Designing a nanobody against a bacterial hemerythrin family protein

Let's start with a glutamine. It sits on a helix of our target, a bacterial hemerythrin family protein, where both the framework and CDR2 of our starting nanobody reach it.

Here is the target: MSAIAWNDELELGLPLVDEQHRRLIDRYNELAAAYRRREPDDDLAQRLGILLECAVVHFNSEEALMASLGYAGLEEHREEHQDLLQRVRRFQAALAEGRQTITLPVLQYLQHWLLGHVRGADSDFARAARRLAAEALVAQPS

And here is the starting binder: EVQLVESGGGVVQPGGSLRLSCVASRITVGSYSMAWYRQTPGNQRDWLATILFSGATLYADSVKGRFTVSRDNAKNTVYLQMNSLRPEDTALYYCRDNYYDYWGQGTLVTVSS

This is the structural model for those sequences.
């Protein structure tokens, strides 16, 4: 499983969001590297837990920014975030009960979700945020 | 700047106990997952225990049942209670902030008879 390399295509131009995306990618890369090194299942499970906590911090921050800007896609974005969180939490419960292990398909799912979400839904938000900021600059308070 | 300061290390006989403390400044320990690691000379740091943002705790199999991680948000401190210590627990112990990757300077634990 290859690491996600940070590149210009992932930069959305929102500094806080970009930094949080870098943190998420770093946590994913650490998990993927531990898997390649054949680290024990308990270490992989804790790294997944750290990735999930990083995602919660990011999702809350991103949703708060969307709300502050009145972004029309906020509710759909929240649904994407909650769908991922619920799926990963169910998987964590299965790991804790010994019913599942972290495998290559799990890592591929996480990688594809991260890249797809950043390039898709988050990119759509970044474009809208730039338009809203431009509109605010030309608006005249009375 | 963020600082993590470990303390509570020392010399103890096999079977003994120690409690390590990690006091954080300019970062809130209750806002991010925190972890304990240890390192012996010439080796990489080994993960021991993590306390997640949610309060859930995770342990490496080698210390499960002997070590307990906890936190006190009012004191901005993370703890590692170590019981039934063995000579192989001799190491430099670090706390880590898992979100921003800050590390403490470490506290030495020596288990010898």
């Amino acid at each position: 499983m290859s690491a996600i390399a940070w590149n210009d295509e992932l930069e959305l131009g929102l500094p806080l969001v970009d930094e949080q995306h870098r943190r998420l990618i770093d946590r994913y890369n650490e998990l993927a590297a531990a898997y390649r090194r054949r680290e024990p299942d308990d270490d992989l499970a804790q790294r997944l837990g750290i990735l999930l906590e990083c995602a919660v911090v990011h999702f809350n921050s991103e949703e708060a920014l969307m709300a502050s800007l009145g972004y029309a896609g906020l509710e759909e974005h929240r649904e994407e975030h909650q769908d991922l969180l619920q799926r990963v939490r169910r998987f964590q419960a299965a790991l804790a009960e010994g019913r599942q292990t972290i495998t290559l398909p799990v890592l591929q799912y996480l990688q594809h979700w991260l890249l797809g979400h950043v390039r898709g839904a988050d990119s759509d938000f970044a474009r809208a945020a730039r338009r809203l900021a431009a509109e605010a600059l030309v608006a005249q308070p009375s | 700047e963020v600082q993590l300061v470990e303390s509570g290390g020392g010399v103890v006989q096999p079977g003994g106990s120690l409690r390590l403390s990690c006091v954080a400044s300019r970062i809130t320990v209750g806002s991010y997952s925190m972890a304990w690691y240890r390192q012996t000379p010439g080796n990489q740091r080994d993960w021991l225990a993590t306390i997640l943002f949610s309060g859930a705790t995770l342990y490496a199999d080698s210390v499960k049942g002997r070590f307990t991680v906890s936190r006190d948000n009012a004191k901005n401190t993370v703890y590692l209670q170590m019981n039934s210590l063995r000579p192989e627990d001799t190491a430099l112990y670090y706390c880590r902030d898992n979100y921003y990757d800050y590390w403490g300077q470490g506290t030495l634990v020596t288990v010898s008879s």

Numbering runs sequentially along each chain, without an antibody scheme. Every structure and outcome here is a computed prediction, untested at the bench.

That glutamine is the target's Gln46, and it hydrogen-bonds to binder Thr50. Around it lies a helical surface with acidic Glu30, Asp42, Asp43 and Glu53, basic Arg23 and Arg27, and nonpolar Ile50, Cys54 and Val57. Each design makes one replacement in the baseline, meaning the best binder so far.

1. Asn98Asp in the binder's CDR3 is expected to lower affinity sharply. Asn98 rests against target Ile50 and makes a backbone hydrogen bond to Arg27. Aspartate is nearly the same shape, yet no reliable complex emerges. Perhaps a charge is too costly to bury beside that isoleucine. We keep Asn98.

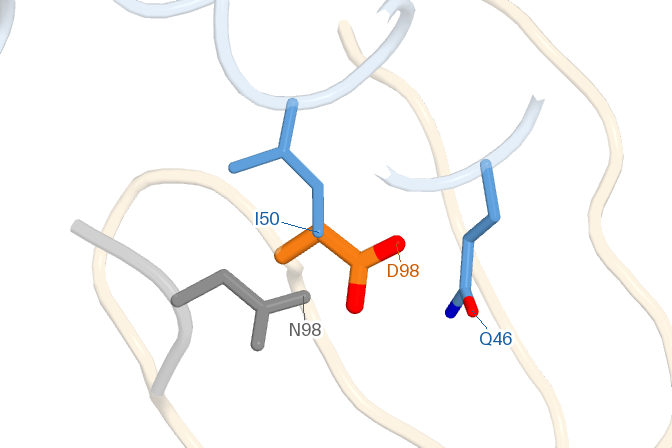
Asn98Asp beside target Gln46 and Ile50, with the old side chain gray, the new one orange and target residues blue. Only one of the repeated predictions is pictured each time, with dashes for its possible hydrogen bonds; the description keeps to bonds found in a majority of the models.

2. For Tyr59Phe in CDR2, we compute essentially unaltered binding. Either ring only grazes target Asp42, so the hydroxyl seems to matter little. Some contacts shift elsewhere, with binder Phe53 taking over from Tyr99 against target Val57, but to no clear benefit. The baseline stays.

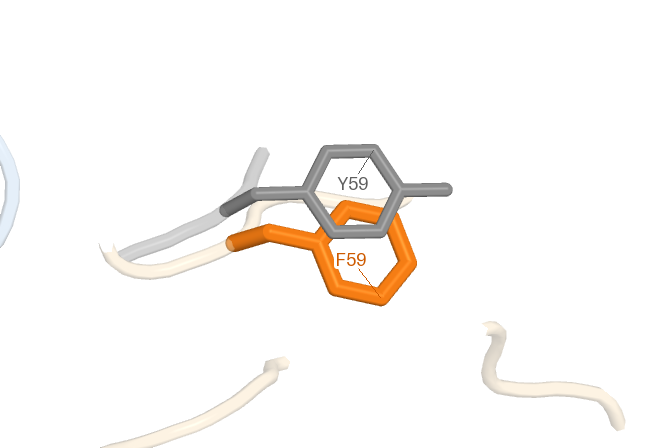
Tyr59Phe, with no target residue near enough to draw.

3. Introducing Ser31Pro into CDR1 should, by prediction, raise binding. Serine just brushes target Val57, and proline makes no lasting contact, so the contacts don't explain the gain. Proline restricts the backbone and might steady the loop, but that is conjecture. Pro31 enters the baseline.

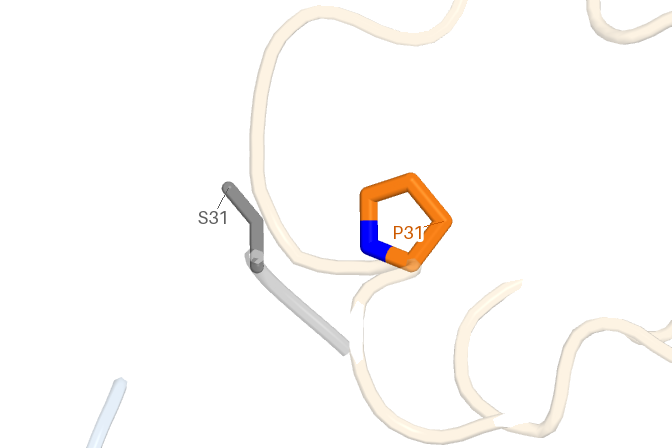
Ser31Pro, with the old binder laid onto the new pose and no target residue near enough to draw.

4. For Asn98Tyr in CDR3, the model gives greatly impaired binding. In place of asparagine's contacts with target Arg27 and Ile50, we get no dependable arrangement at all. The ring may simply be too large. Taken with the aspartate, this suggests a position that needs something compact and neutral, and Asn98 remains.

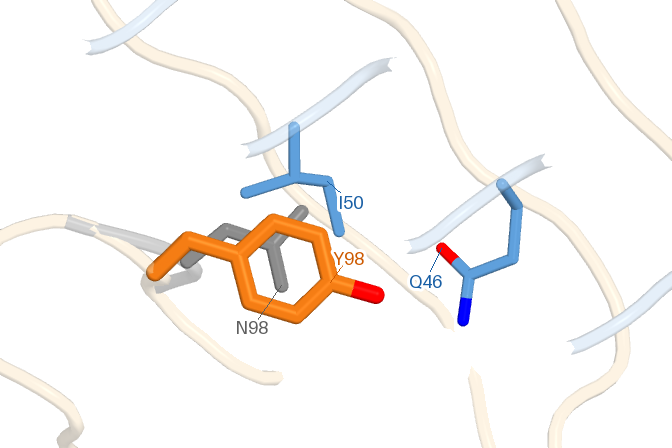
Asn98Tyr laid onto the earlier design's pose, beside target Gln46 and Ile50.

5. With Thr50Ile in CDR2, we predict a large impairment. The binder's threonine hydrogen-bonds to target Gln46 while leaning on target Ile50. Isoleucine keeps the branched shape but adds bulk and loses the hydroxyl, and the model cannot place this binder with confidence. Either difference could be responsible. We keep the threonine.

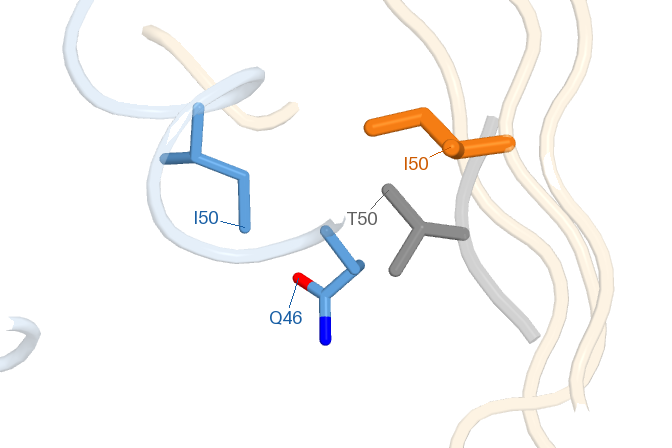
Binder Thr50Ile beside target Gln46 and Ile50.

6. We build Leu52Phe into the baseline's CDR2, and it is the stronger predicted binder. Leucine touches target Ile50 and Glu53, while phenylalanine also covers Gln46 and Gly49. Glycine has no side chain, so it plausibly leaves room for a flat ring against the helix. Meanwhile binder Tyr32 meets target Val57 and Ser33 gains hydrogen bonds to Glu53, though binder Ser54 and Asp61 lose backbone bonds to the target. We carry Phe52 forward.

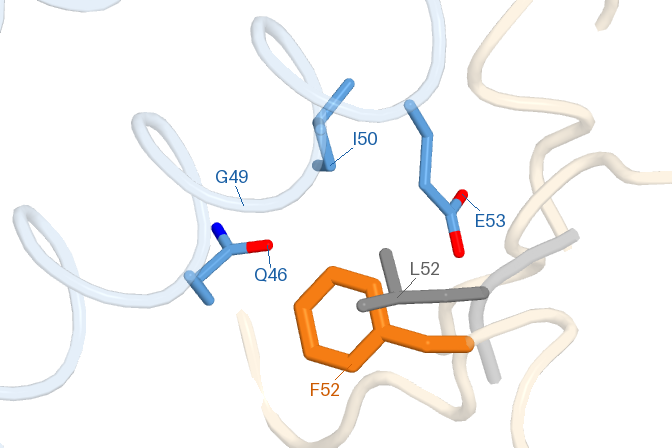
Binder Leu52Phe against target Gln46, Gly49, Ile50 and Glu53.

7. Ser33Arg in CDR1 is expected to cut affinity severely. Ser33 bonds to target Glu53 through both backbone and side chain. You might imagine arginine making a salt bridge there, but no credible complex forms. The space probably suits a short hydrogen-bond donor and cannot take a long one. Ser33 stays.

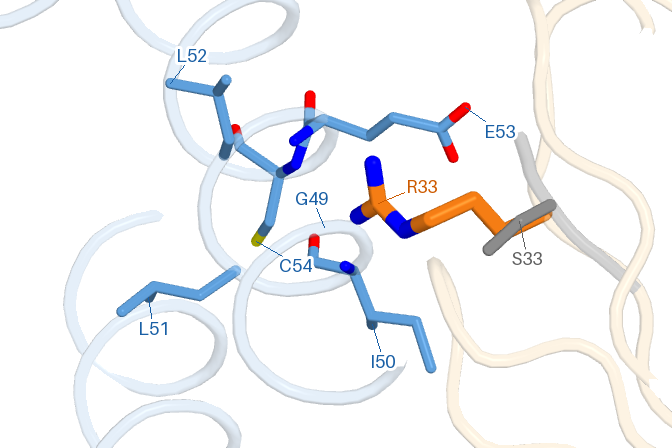
Ser33Arg laid onto the earlier design's pose, beside target Gly49, Ile50, Leu51, Leu52, Glu53 and Cys54.

8. For Phe52Arg in CDR2, we compute much weaker binding. The ring lies across target Gln46, Gly49, Ile50 and Glu53, whereas with arginine the binder finds no convincing fit. Despite the nearby glutamate, this patch appears to prefer a nonpolar cover. We keep Phe52.

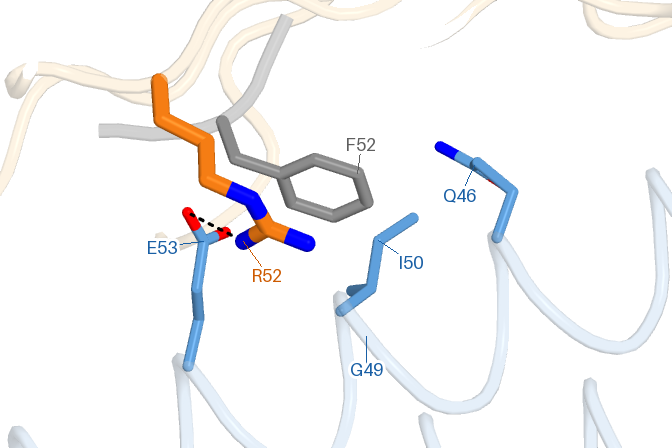
Binder Phe52Arg beside target Gln46, Gly49, Ile50 and Glu53.

9. Introducing Leu58Tyr into CDR2 is predicted to raise binding substantially. Both side chains sit against target Ala45 and Gln46, and binder Phe53 even loses its backbone bond to Glu53. The contacts alone therefore don't account for the gain, although a broad ring may cover the same partners more fully. Tyr58 joins the baseline.

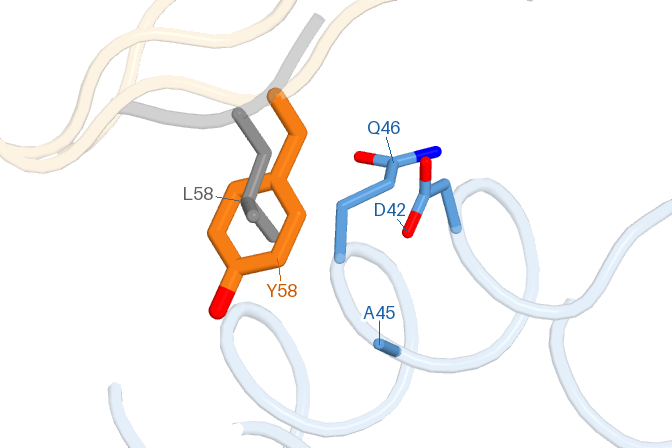
Leu58Tyr near target Asp42, Ala45 and Gln46.

10. For Tyr99Glu in CDR3, the model gives impaired binding. Tyrosine lies against target Arg23, Cys54 and Val57, with backbone hydrogen bonds to Arg23 and Arg27. Glutamate retains only the bond to Arg27 and makes no salt bridge with either arginine. Losing the ring's packing is the likely cost, and we keep Tyr99.

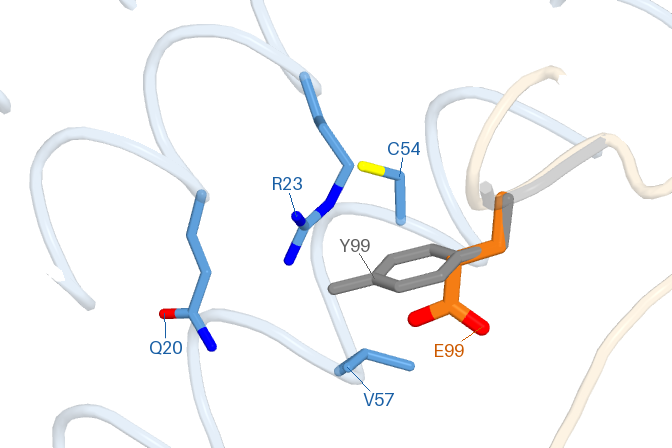
Tyr99Glu near target Gln20, Arg23, Cys54 and Val57.

11. With Tyr99Lys, we predict a severe impairment. Tyrosine's hold on target Arg23, Cys54 and Val57 gives way to a complex the model cannot settle. Lysine lacks the ring too, and its positive charge may be unwelcome near Arg23 and Arg27. The baseline is unchanged.

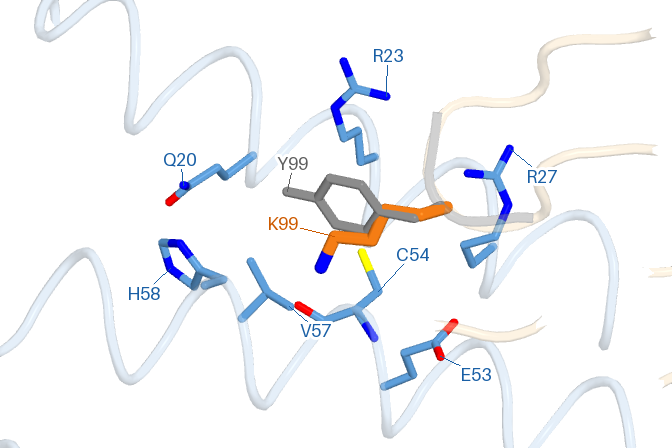
Tyr99Lys laid onto the earlier design's pose, near target Gln20, Arg23, Arg27, Glu53, Cys54, Val57 and His58.

12. Phe52Tyr, built into the baseline's CDR2, is by far the weaker predicted binder. Phenylalanine here covers target Gln46, Gly49 and Ile50. Tyrosine lies on Gly49, Ile50 and Glu53 and hydrogen-bonds to the backbone of Gln46. Binder Phe53 and Asp61 regain backbone bonds, but Thr50 stops packing against Gln46 and Lys64 loses its salt bridge to target Asp42. Accommodating the hydroxyl may shift the whole fit, so an extra hydrogen bond need not be a gain. Phe52 stays.

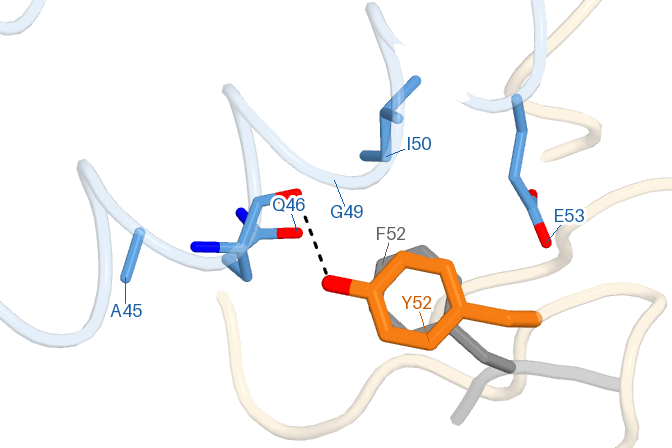
Binder Phe52Tyr beside target Ala45, Gln46, Gly49, Ile50 and Glu53.

13. Tyr99Asp in CDR3 is expected to lower affinity greatly. Aspartate keeps the backbone bond to target Arg27, gives up Arg23, Cys54 and Val57, and ends up against Glu53, acid beside acid. That repulsion may be why it costs more than glutamate. Neither sign of charge substitutes for the ring, so we retain Tyr99.

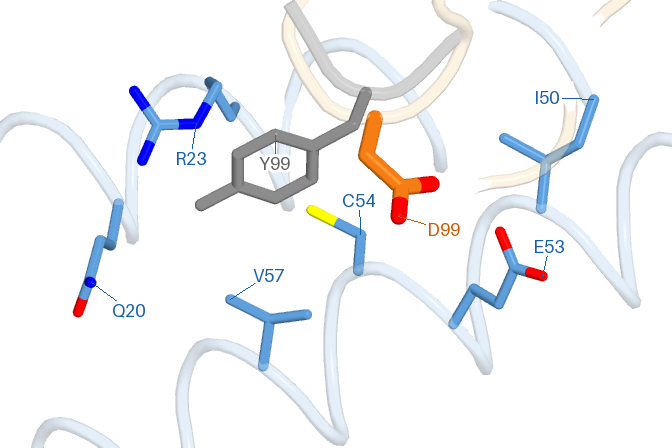
Tyr99Asp near target Gln20, Arg23, Ile50, Glu53, Cys54 and Val57.

14. For Ser33Arg in CDR1, now on the baseline containing Tyr58, we compute much weaker binding. Serine's hydrogen bonds to target Glu53 again give way to an uncertain complex. The improvement at binder position 58 apparently cannot offset what looks like a local lack of room. We keep Ser33.

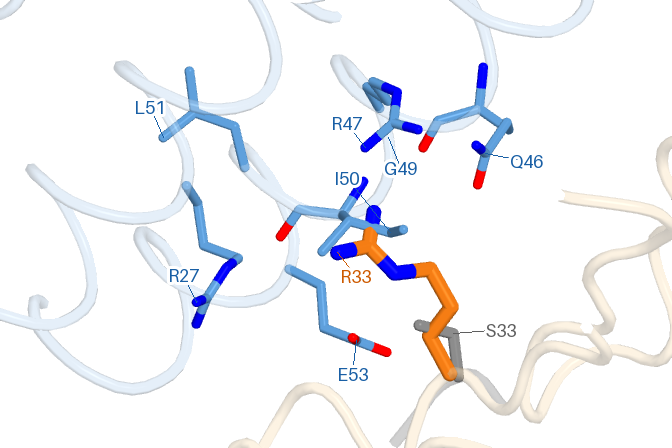
Ser33Arg laid onto the earlier design's pose, near target Arg27, Gln46, Arg47, Gly49, Ile50, Leu51 and Glu53.

15. Introducing Tyr58Ser into CDR2 is predicted to lower binding steeply. Tyrosine rests on target Ala45 and Gln46, while serine scarcely reaches Gln46. Binder Thr50 also loses its packing there, and renewed contacts from Phe52 and Phe53 to target Glu53 don't compensate. Tyrosine ahead of both leucine and serine suggests that coverage matters more than simply having a hydroxyl. Tyr58 remains.

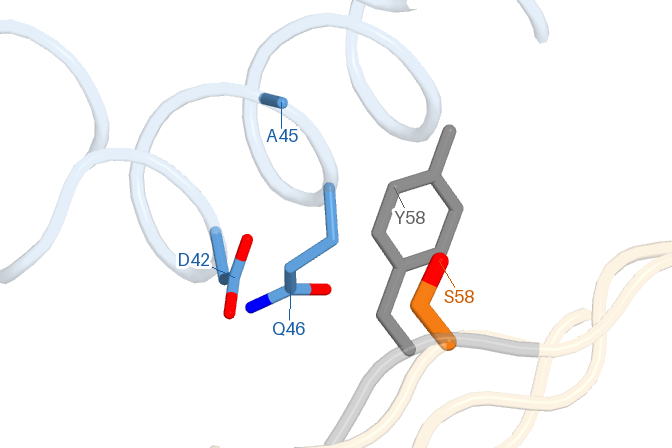
Tyr58Ser near target Asp42, Ala45 and Gln46.

16. For Arg96Gln in CDR3, the model gives strongly impaired binding. The binder's arginine forms a salt bridge with target Glu30, although it sits near the like charges of Arg27 and Arg47. Glutamine removes that repulsion but holds on to nothing. The bridge seems well worth its price, and we keep Arg96.

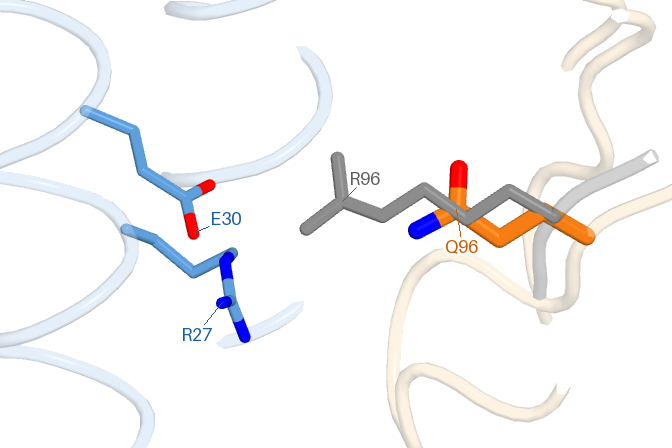
Arg96Gln near target Arg27 and Glu30.

Our best binder, then, is design 9, carrying Ser31Pro, Leu52Phe and Leu58Tyr. It is predicted to bind far better than the start, with a confidently modelled interface.

Here is its sequence: EVQLVESGGGVVQPGGSLRLSCVASRITVGPYSMAWYRQTPGNQRDWLATIFFSGATYYADSVKGRFTVSRDNAKNTVYLQMNSLRPEDTALYYCRDNYYDYWGQGTLVTVSS

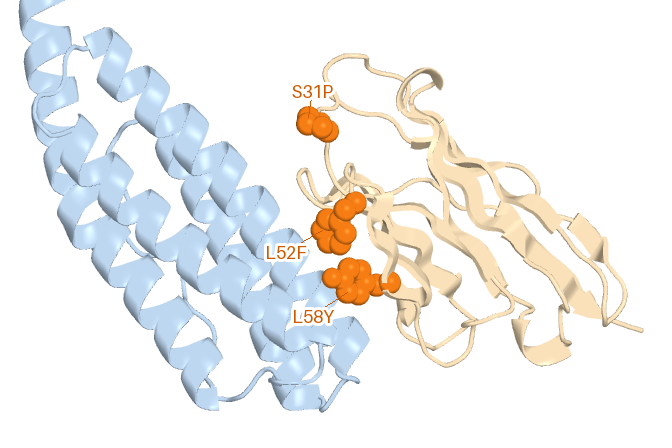
The whole final complex, with the target pale blue, the binder pale orange and side chains that differ from the start as orange spheres.

So what does this target want? The predictions favor aromatic cover on its helices: binder Phe52 over target Gln46, Gly49 and Ile50, Tyr58 over Ala45 and Gln46, and Tyr99 over Arg23, Cys54 and Val57. Among those rings they favor small, neutral, polar residues, with binder Ser33 bonding to target Glu53, Thr50 to Gln46, and Asn98 fitting beside Ile50 and Arg27. They also favor proline at binder position 31, for reasons the contacts leave open.

Charge is favored where it makes a salt bridge, as binder Arg96 does with target Glu30. Binder Lys64 and Asp101 likewise pair with target Asp42 and Arg27, and Trp47 rests on Asp42, Asp43 and Gln46, though no design varies those three.

The predictions argue against extra bulk at binder positions 33, 50 and 98, against charge at 52, 98 and 99, and against a hydroxyl on the ring at 52. They also discourage shrinking 58 or neutralizing 96. Even on this charged surface, they favor close fit over adding a charge merely because its opposite lies nearby.